How do you grip a surface that mixes small hydrophobic patches with charged and polar side chains? That is the problem at this site on the bacterial enamine deaminase RidA, where helices and loops present alanine, leucine, phenylalanine and proline among glutamates, an asparagine, a threonine and an arginine. A binder has to bury carbon without stranding polar groups.

The target sequence: MSHTLTNPPTLHDPVGFGYSHLAAAPAPDLVFVAGQYASGPDGGVPSADFAEQVELSFANLGTALAAAGLGFEHVARLGTYIVDHDEAKLEALLRVITRIWGEHPPAQTLLGVARLALPDMLFEVDAVAVRP

The starting design, an 85-residue minibinder that meets the site with four strands and their loops: RNLLYVEFDGNPDEALARIAEFAPPDDVDEVRDALLDAIEELEAQADTPPGVYAARDINTEAGGTYRLHLFRDGDDYVLLLTRAN

Predicted starting complex, target first:
């Protein structure tokens, strides 16, 4: 077990919103994962659809974790960045997080942003992972 | 289009058919084989969430370049397949 997710009952229940309040690891061996976006093999963004970009960004996060010998279960914290945030986009993000982590989502900070590094990027995700 | 997105429930036939529409004919068999291999990998793993995921980097004999991502959630799969060009 790489880390423990906890949600104090003195705070609102965050799991339905796609995150946990705390991710704790004693003496952790940390891996920082740079922001992943909906890149194809050539680094371009092959889809203009927000939901598809979220899916591919998380798929690319999986690829990055695997290169470190890790899986999604080792992610303690996500940073998520949505260009021109709205409720429909939040729901698209929640669907992917719930599929990957179920009832045990990582801690998260979500930001709405004006733009990301490339004009075609609509979503980006970074992570902090812990080796067990 | 350089992204194929398909959801399917244990039966890959639709995903296999859509690969034939997405990839040039000379690449289809190699890409389909990678999907079937990724399904086999995920079916060999525990089916308990979270994070059941497989990926393949594909460089075909004809020179095509693809990345294949496959998520599994219970009996459901999500395929994301990208290609260069």

Structures and outcomes alike are computed, not measured, with each effect coming from a comparison of predicted interfaces. Every step makes substitutions in the incumbent, the best binder so far; the target never changes.

Step 1 is R1→M + H69→M. The binder's loop residue R1 grazes target P46 and S47, while H69, on strand 3, rests against target A59. The pair appears strongly detrimental to predicted binding. No reliable pose emerges, so there are no new contacts to inspect, and the two substitutions can't be separated.

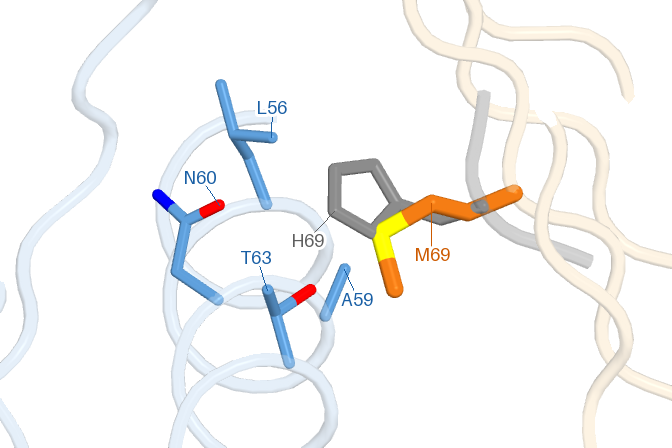
H69→M, with the old side chain in gray, the new one in orange, and target L56, A59, N60 and T63 in blue. Here and below, any dashes link polar atoms that lie close in one sampled model; the description keeps to bonds found in a majority of the models.

Step 2 is R1→A alone, trimming the arginine near target P46 and S47. The predicted change in binding is essentially nil. A1 makes no lasting contact, so the arginine probably contributes little in this design.

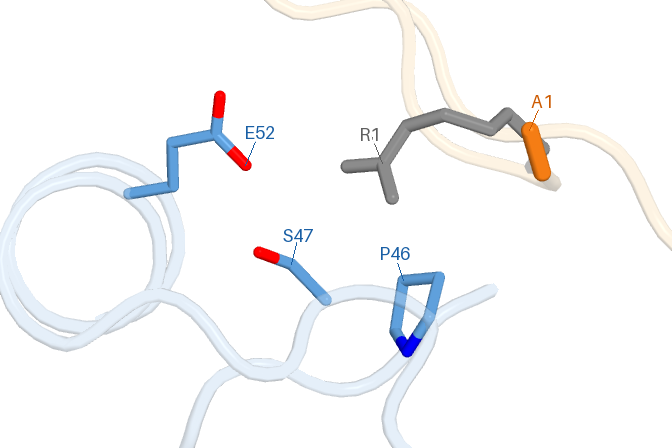
R1→A near target P46, S47 and E52.

Step 3 is P50→N + Y53→H. Loop residue P50 lies against target E73, I100 and W101. On strand 2, Y53 covers target A59, G62 and F72 and hydrogen-bonds to T63 and the A59 backbone. With both in place, the modelled binder roughly matches the incumbent. N50 only skims target R99, I100 and G102, and H53 keeps G62 and F72. The tyrosine's hydrogen bonds seem dispensable here.

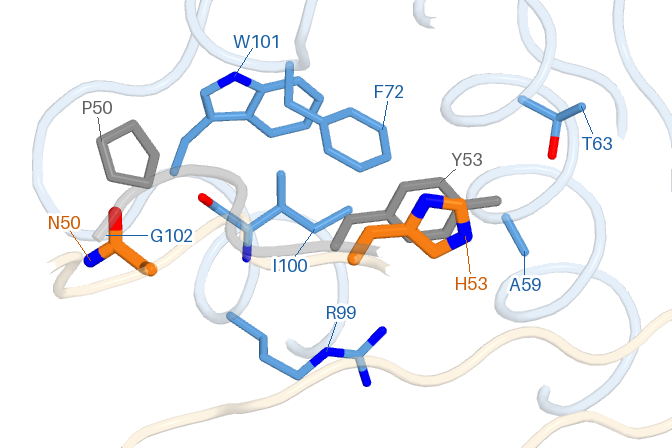
Y53→H + P50→N with target A59, T63, F72, R99, I100, W101 and G102.

Step 4 is L3→D, on strand 1, where the leucine leans on target P46 and E52. For the modelled complex, this is a sharply affinity-reducing change, and the binder can't be placed with confidence. Aspartate likely both removes hydrophobic packing and brings a negative charge up to the target's glutamate.

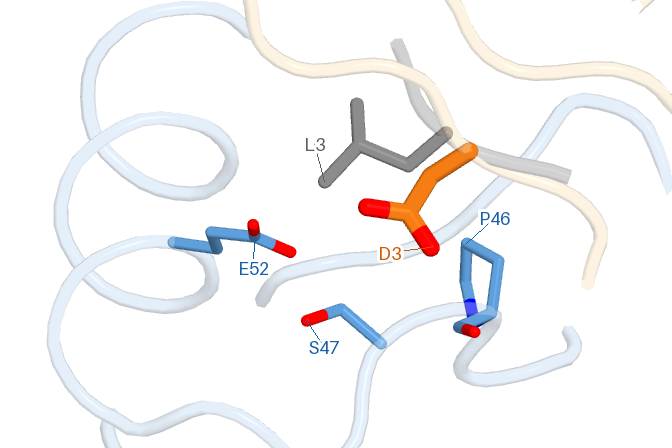
L3→D beside target P46, S47 and E52.

Step 5 is P50→A + Y53→F, revisiting the proline on target E73, I100 and W101 and the tyrosine bonded to target A59 and T63. The change leaves predicted affinity about where it was. A50 keeps the proline's partners and adds target F72, while F53 touches G62 and F72. Binder H69 gains a hydrogen bond to target T63, but binder G51 loses its backbone bond to target I100, and some packing goes elsewhere. Gains and losses may cancel.

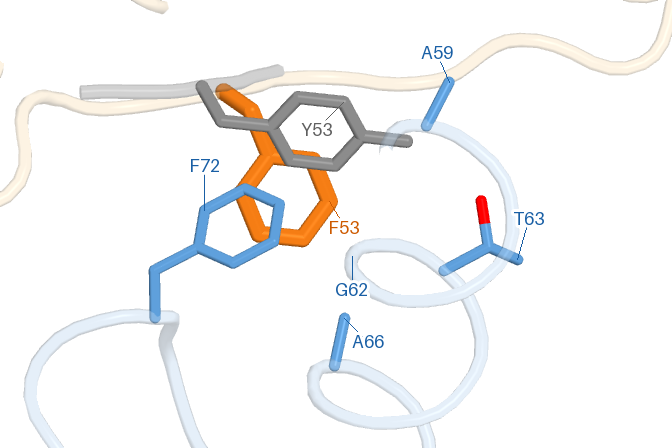
Y53→F among target A59, G62, T63, A66 and F72.

Step 6 is H69→Q, replacing the histidine that sits on target A59. If I had to sum up the prediction in a word, it'd be neutral. Q69 stays on A59 and hydrogen-bonds to its backbone and to target N60 and T63. Binder Y53 gains packing on target T63 but leaves F72, which may offset the new bonds. The starting design remains the incumbent.

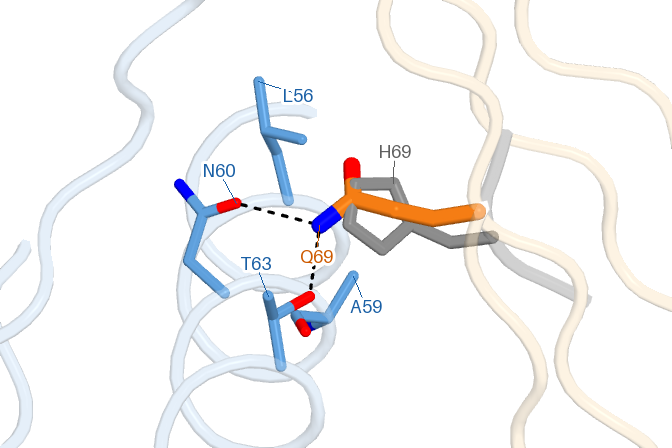
H69→Q with target L56, A59, N60 and T63.

Step 7 is Y53→F + R67→E + V78→L. Y53 covers the target's A59, G62 and F72 patch, R67 on strand 3 touches target P41, and V78 on strand 4 touches target R99. The trio appears beneficial to predicted binding and becomes the incumbent. F53 holds the patch without hydrogen bonds, E67 stays on P41, and L78 meets target E55, which loses its hydrogen bond from binder Y5. A better hydrophobic fit is plausible, but no single substitution can claim the credit.

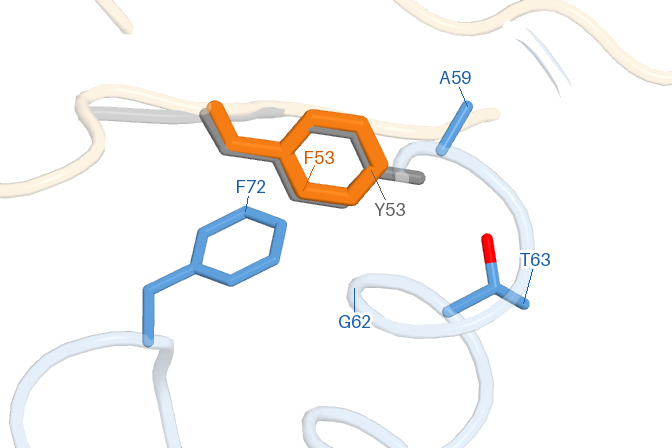
Y53→F with target A59, G62, T63 and F72.

Step 8 is A55→M + E67→M + R83→P. A55 on strand 2 brushes target T63, E67 rests on target P41, and R83 on strand 4 just reaches that same proline. The computed change in binding is a large decrease, with no dependable pose. Proline lacks the backbone NH used in strand pairing and may distort the sheet, though either methionine could also be responsible.

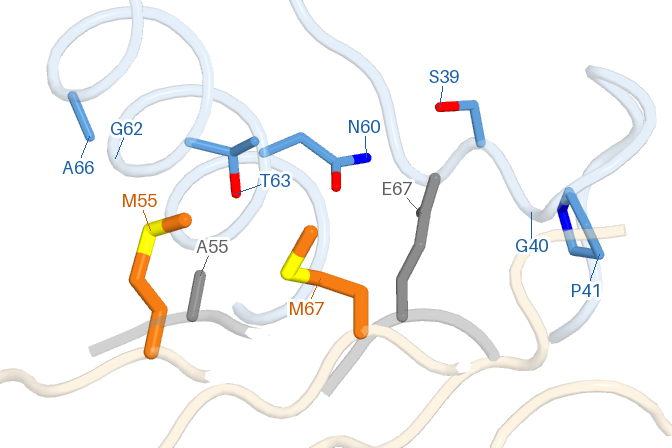
E67→M + A55→M near target S39, G40, P41, N60, G62, T63 and A66.

Step 9 is Y5→H + P50→A. Y5, on strand 1, lies against target E52 and E55, and P50 against target E73 and W101. With these in place, the binder is predicted to outperform the incumbent, and both carry forward. H5 hydrogen-bonds to target E52. A50 hardly reaches target E73, which binder P49 now contacts, and binder F71 picks up target F58, although the G51 backbone bond to target I100 goes. The histidine's new bond may help, but it isn't tested alone.

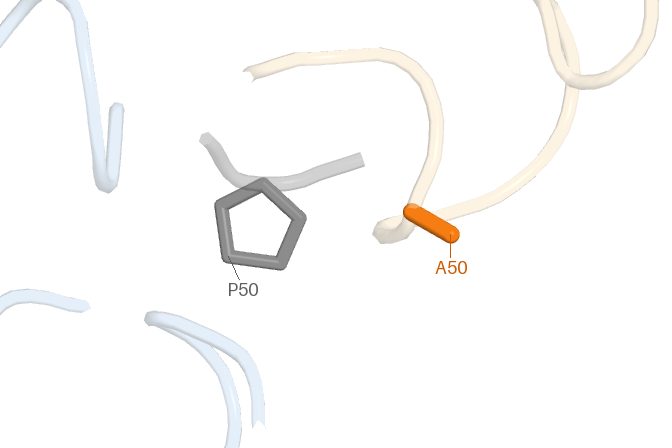
P50→A, with the old binder laid onto the new pose and no target residue close enough to draw.

Step 10 is F53→H + E67→A + L78→V. The outgoing residues touch, respectively, the target's A59, G62 and F72 patch, its P41 and its E55. In the modelled complex this variant is strongly affinity-reducing. H53 keeps the same partners, but A67 and V78 scarcely reach the target. Shortening two side chains while making a third more polar probably buries less hydrophobic surface.

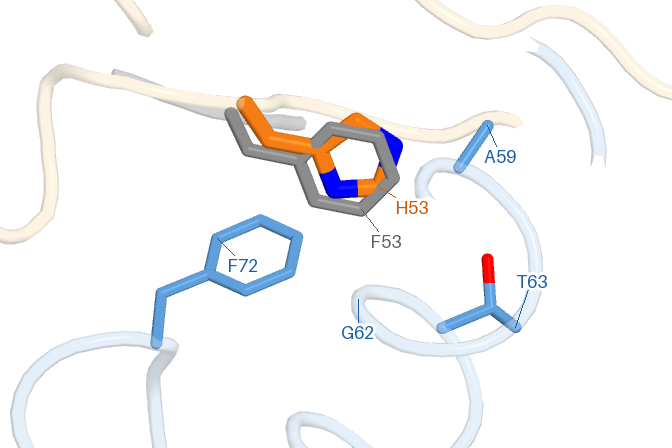
F53→H against target A59, G62, T63 and F72.

Step 11 is L3→H + P49→K + E67→Y. L3 contacts target P46 and E52, loop residue P49 contacts target E73, and E67 contacts target P41. The change greatly decreases predicted affinity. K49 finds no steady partner, and Y67 covers target G40 and P41. H3 hydrogen-bonds to target E52, which loses both its bond to binder H5 and a salt bridge to binder R1. The new histidine may be displacing more useful interactions.

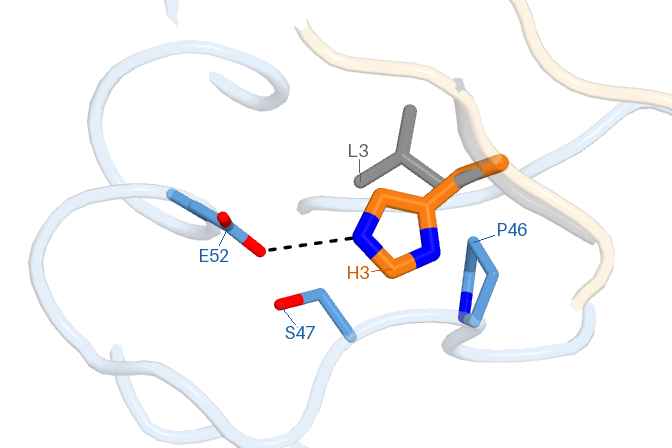
L3→H beside target P46, S47 and E52.

Step 12 is E67→S + D73→S, both on strand 3, where they touch target P41 and R99, respectively. My short summary of the prediction: much worse. Each serine barely reaches the old partner, and binder T82 and A84 come off target G40 and P41. Serine is probably too short at one or both positions, and removing the aspartate may also cost attraction to the arginine.

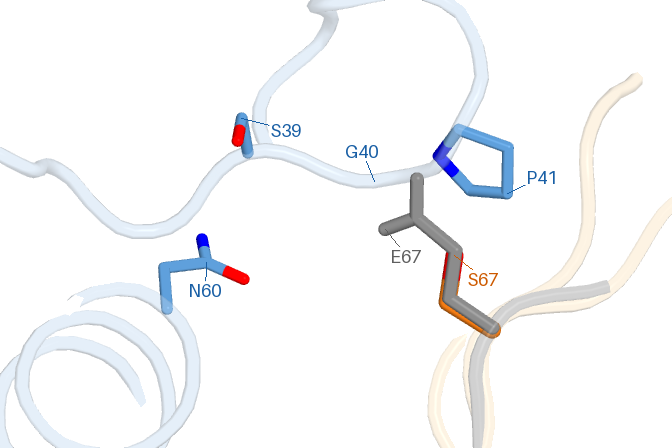
E67→S near target S39, G40, P41 and N60.

Step 13 is A55→R + L80→F. A55 only grazes target T63, while L80 on strand 4 nestles against target E55 and L56. The pair appears highly detrimental to computed binding. R55 hydrogen-bonds to T63 and F80 keeps the leucine's partners, yet binder F71, L78 and T82 lose target F58, E55 and G40, respectively. The added bulk may lift neighboring residues off the surface.

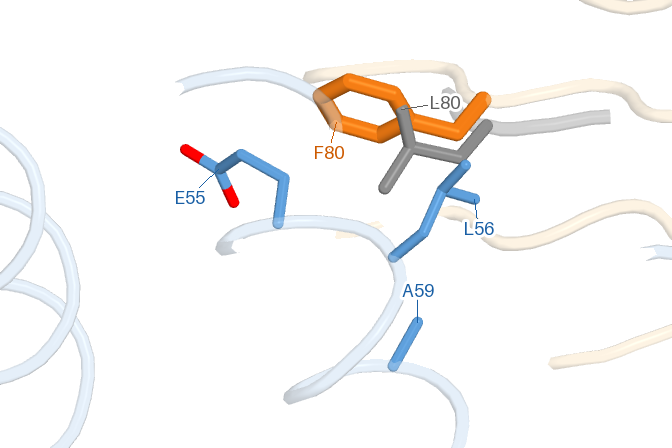
L80→F with target E55, L56 and A59.

Step 14 is R1→T + E67→V + H69→W. In the incumbent, R1 forms a salt bridge with target E52, E67 touches target P41, and H69 touches target A59. Predicted binding registers a steep drop. T1 has no steady contact, V67 keeps P41, and W69 spans target L56 and A59 and hydrogen-bonds to T63. Binder T65 and T82 lose target P41 and L56, respectively. The missing salt bridge and crowding by tryptophan are both plausible causes.

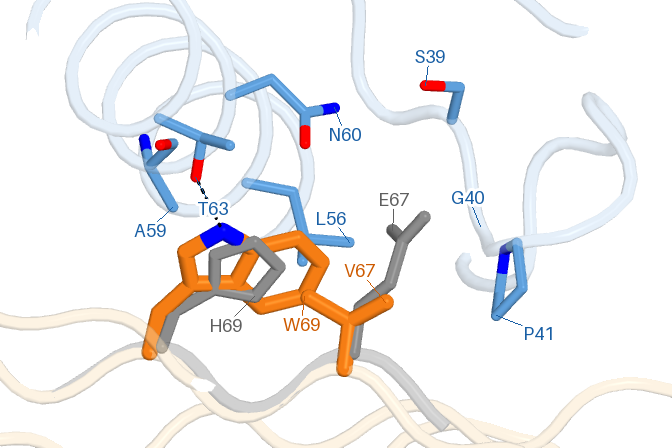
H69→W + E67→V with target S39, G40, P41, L56, A59, N60 and T63.

Step 15 is P49→K + H69→F + R83→E. P49 sits on target E73 and H69 on target A59, while R83 skims target P41. With these in place, the modelled binder falls far below the incumbent. K49 and E83 make only glancing contacts, and F69 covers target L56 and A59. Binder F71, L78 and T82 lose the same contacts as in step 13, so a larger ring may again disturb the seating, though the lost proline could matter too.

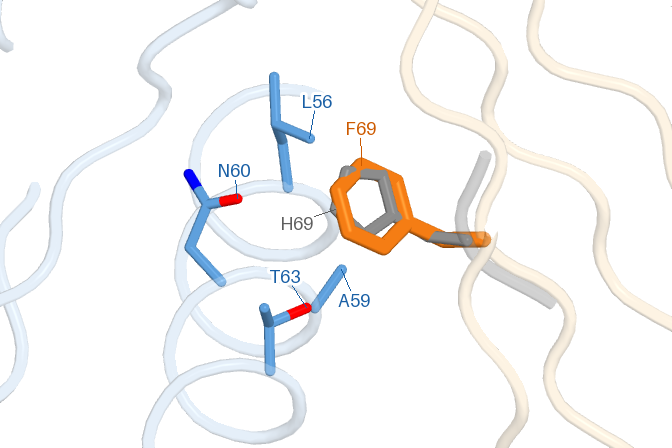
H69→F with target L56, A59, N60 and T63.

Step 16 is H69→Q, this time in the current incumbent, where the histidine still rests on target A59. For the modelled complex it is an affinity-enhancing change, and it is kept. Q69 again hydrogen-bonds to target N60, T63 and the A59 backbone. Binder A84 loses target P41, while F53 adds target T63 and, unlike the tyrosine in step 6, holds on to F72. That may be why the same amide now pays off, though the two backgrounds differ elsewhere too.

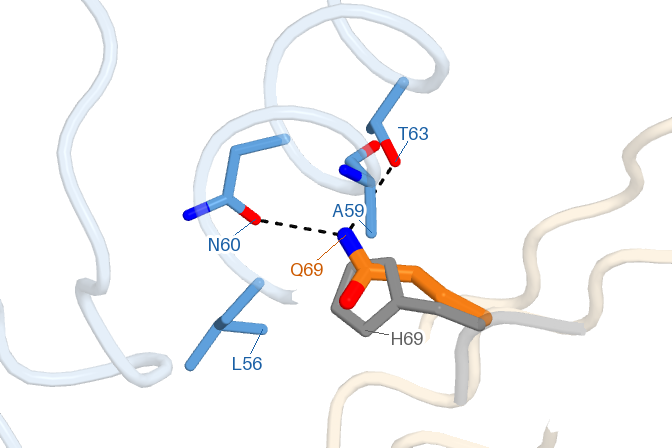
H69→Q among target L56, A59, N60 and T63.

Step 17 is F71→I, on strand 3, where the ring spans target A59, F72, R99 and I100. The change sharply decreases expected affinity. I71 retains only F72, and binder P49 and D73 lose target E73 and R99. Binder E7 gains a salt bridge to target R99 but also approaches the like-charged E55. A smaller, branched side chain apparently can't fill the space the ring occupies.

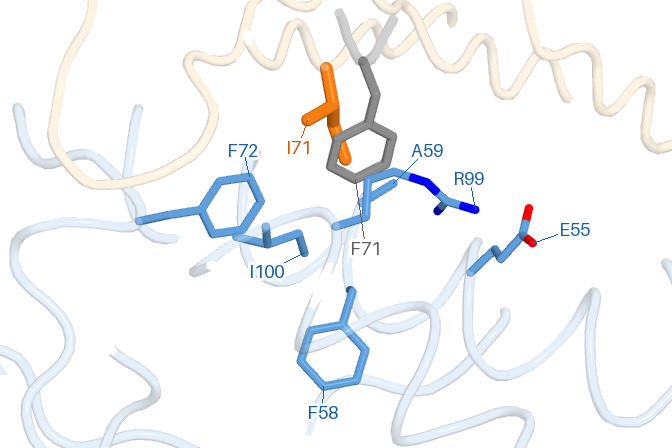
F71→I with target E55, F58, A59, F72, R99 and I100.

The best design overall is the one from step 16, carrying Y5→H + P50→A + Y53→F + R67→E + H69→Q + V78→L. It is predicted to bind far better than the start, with a confidently modelled interface.

Its sequence: RNLLHVEFDGNPDEALARIAEFAPPDDVDEVRDALLDAIEELEAQADTPAGVFAARDINTEAGGTYELQLFRDGDDYLLLLTRAN

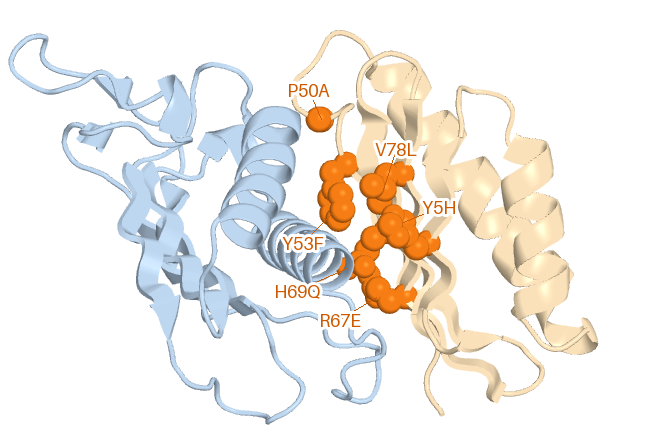
The whole final complex, with the target in pale blue, the binder in pale orange, and side chains that differ from the start as orange spheres.

So what does this target want? The predictions favor a sheet with well-fitted hydrophobic side chains: binder F71 across target A59, F72, R99 and I100, binder F53 over target A59, G62, T63 and F72, and binder L3 against target P46 and E52. Leucines at binder positions 78 and 80 together cover target E55 and L56. The evidence is cleanest for F71 and L3, where single substitutions bring large predicted losses.

They also favor compact polar groups that meet specific partners: glutamine at binder position 69 for target N60, T63 and the A59 backbone, in a suitable background, and, less certainly, histidine at position 5 for target E52. Around these, binder P49 touches target E73, D73 meets target R99, and T65, T82 and N85 hold the target loop from G40 to D42.

The predictions argue against an acid at binder position 3 and against trading the ring at 71 for isoleucine. From grouped substitutions only, they also caution against large aromatics at 69 or 80, long side chains at 55, very short ones at 67 or 73, lysine at 49 and proline in strand 4. Throughout, a new contact seems worth having only when it outweighs what the neighboring residues give up.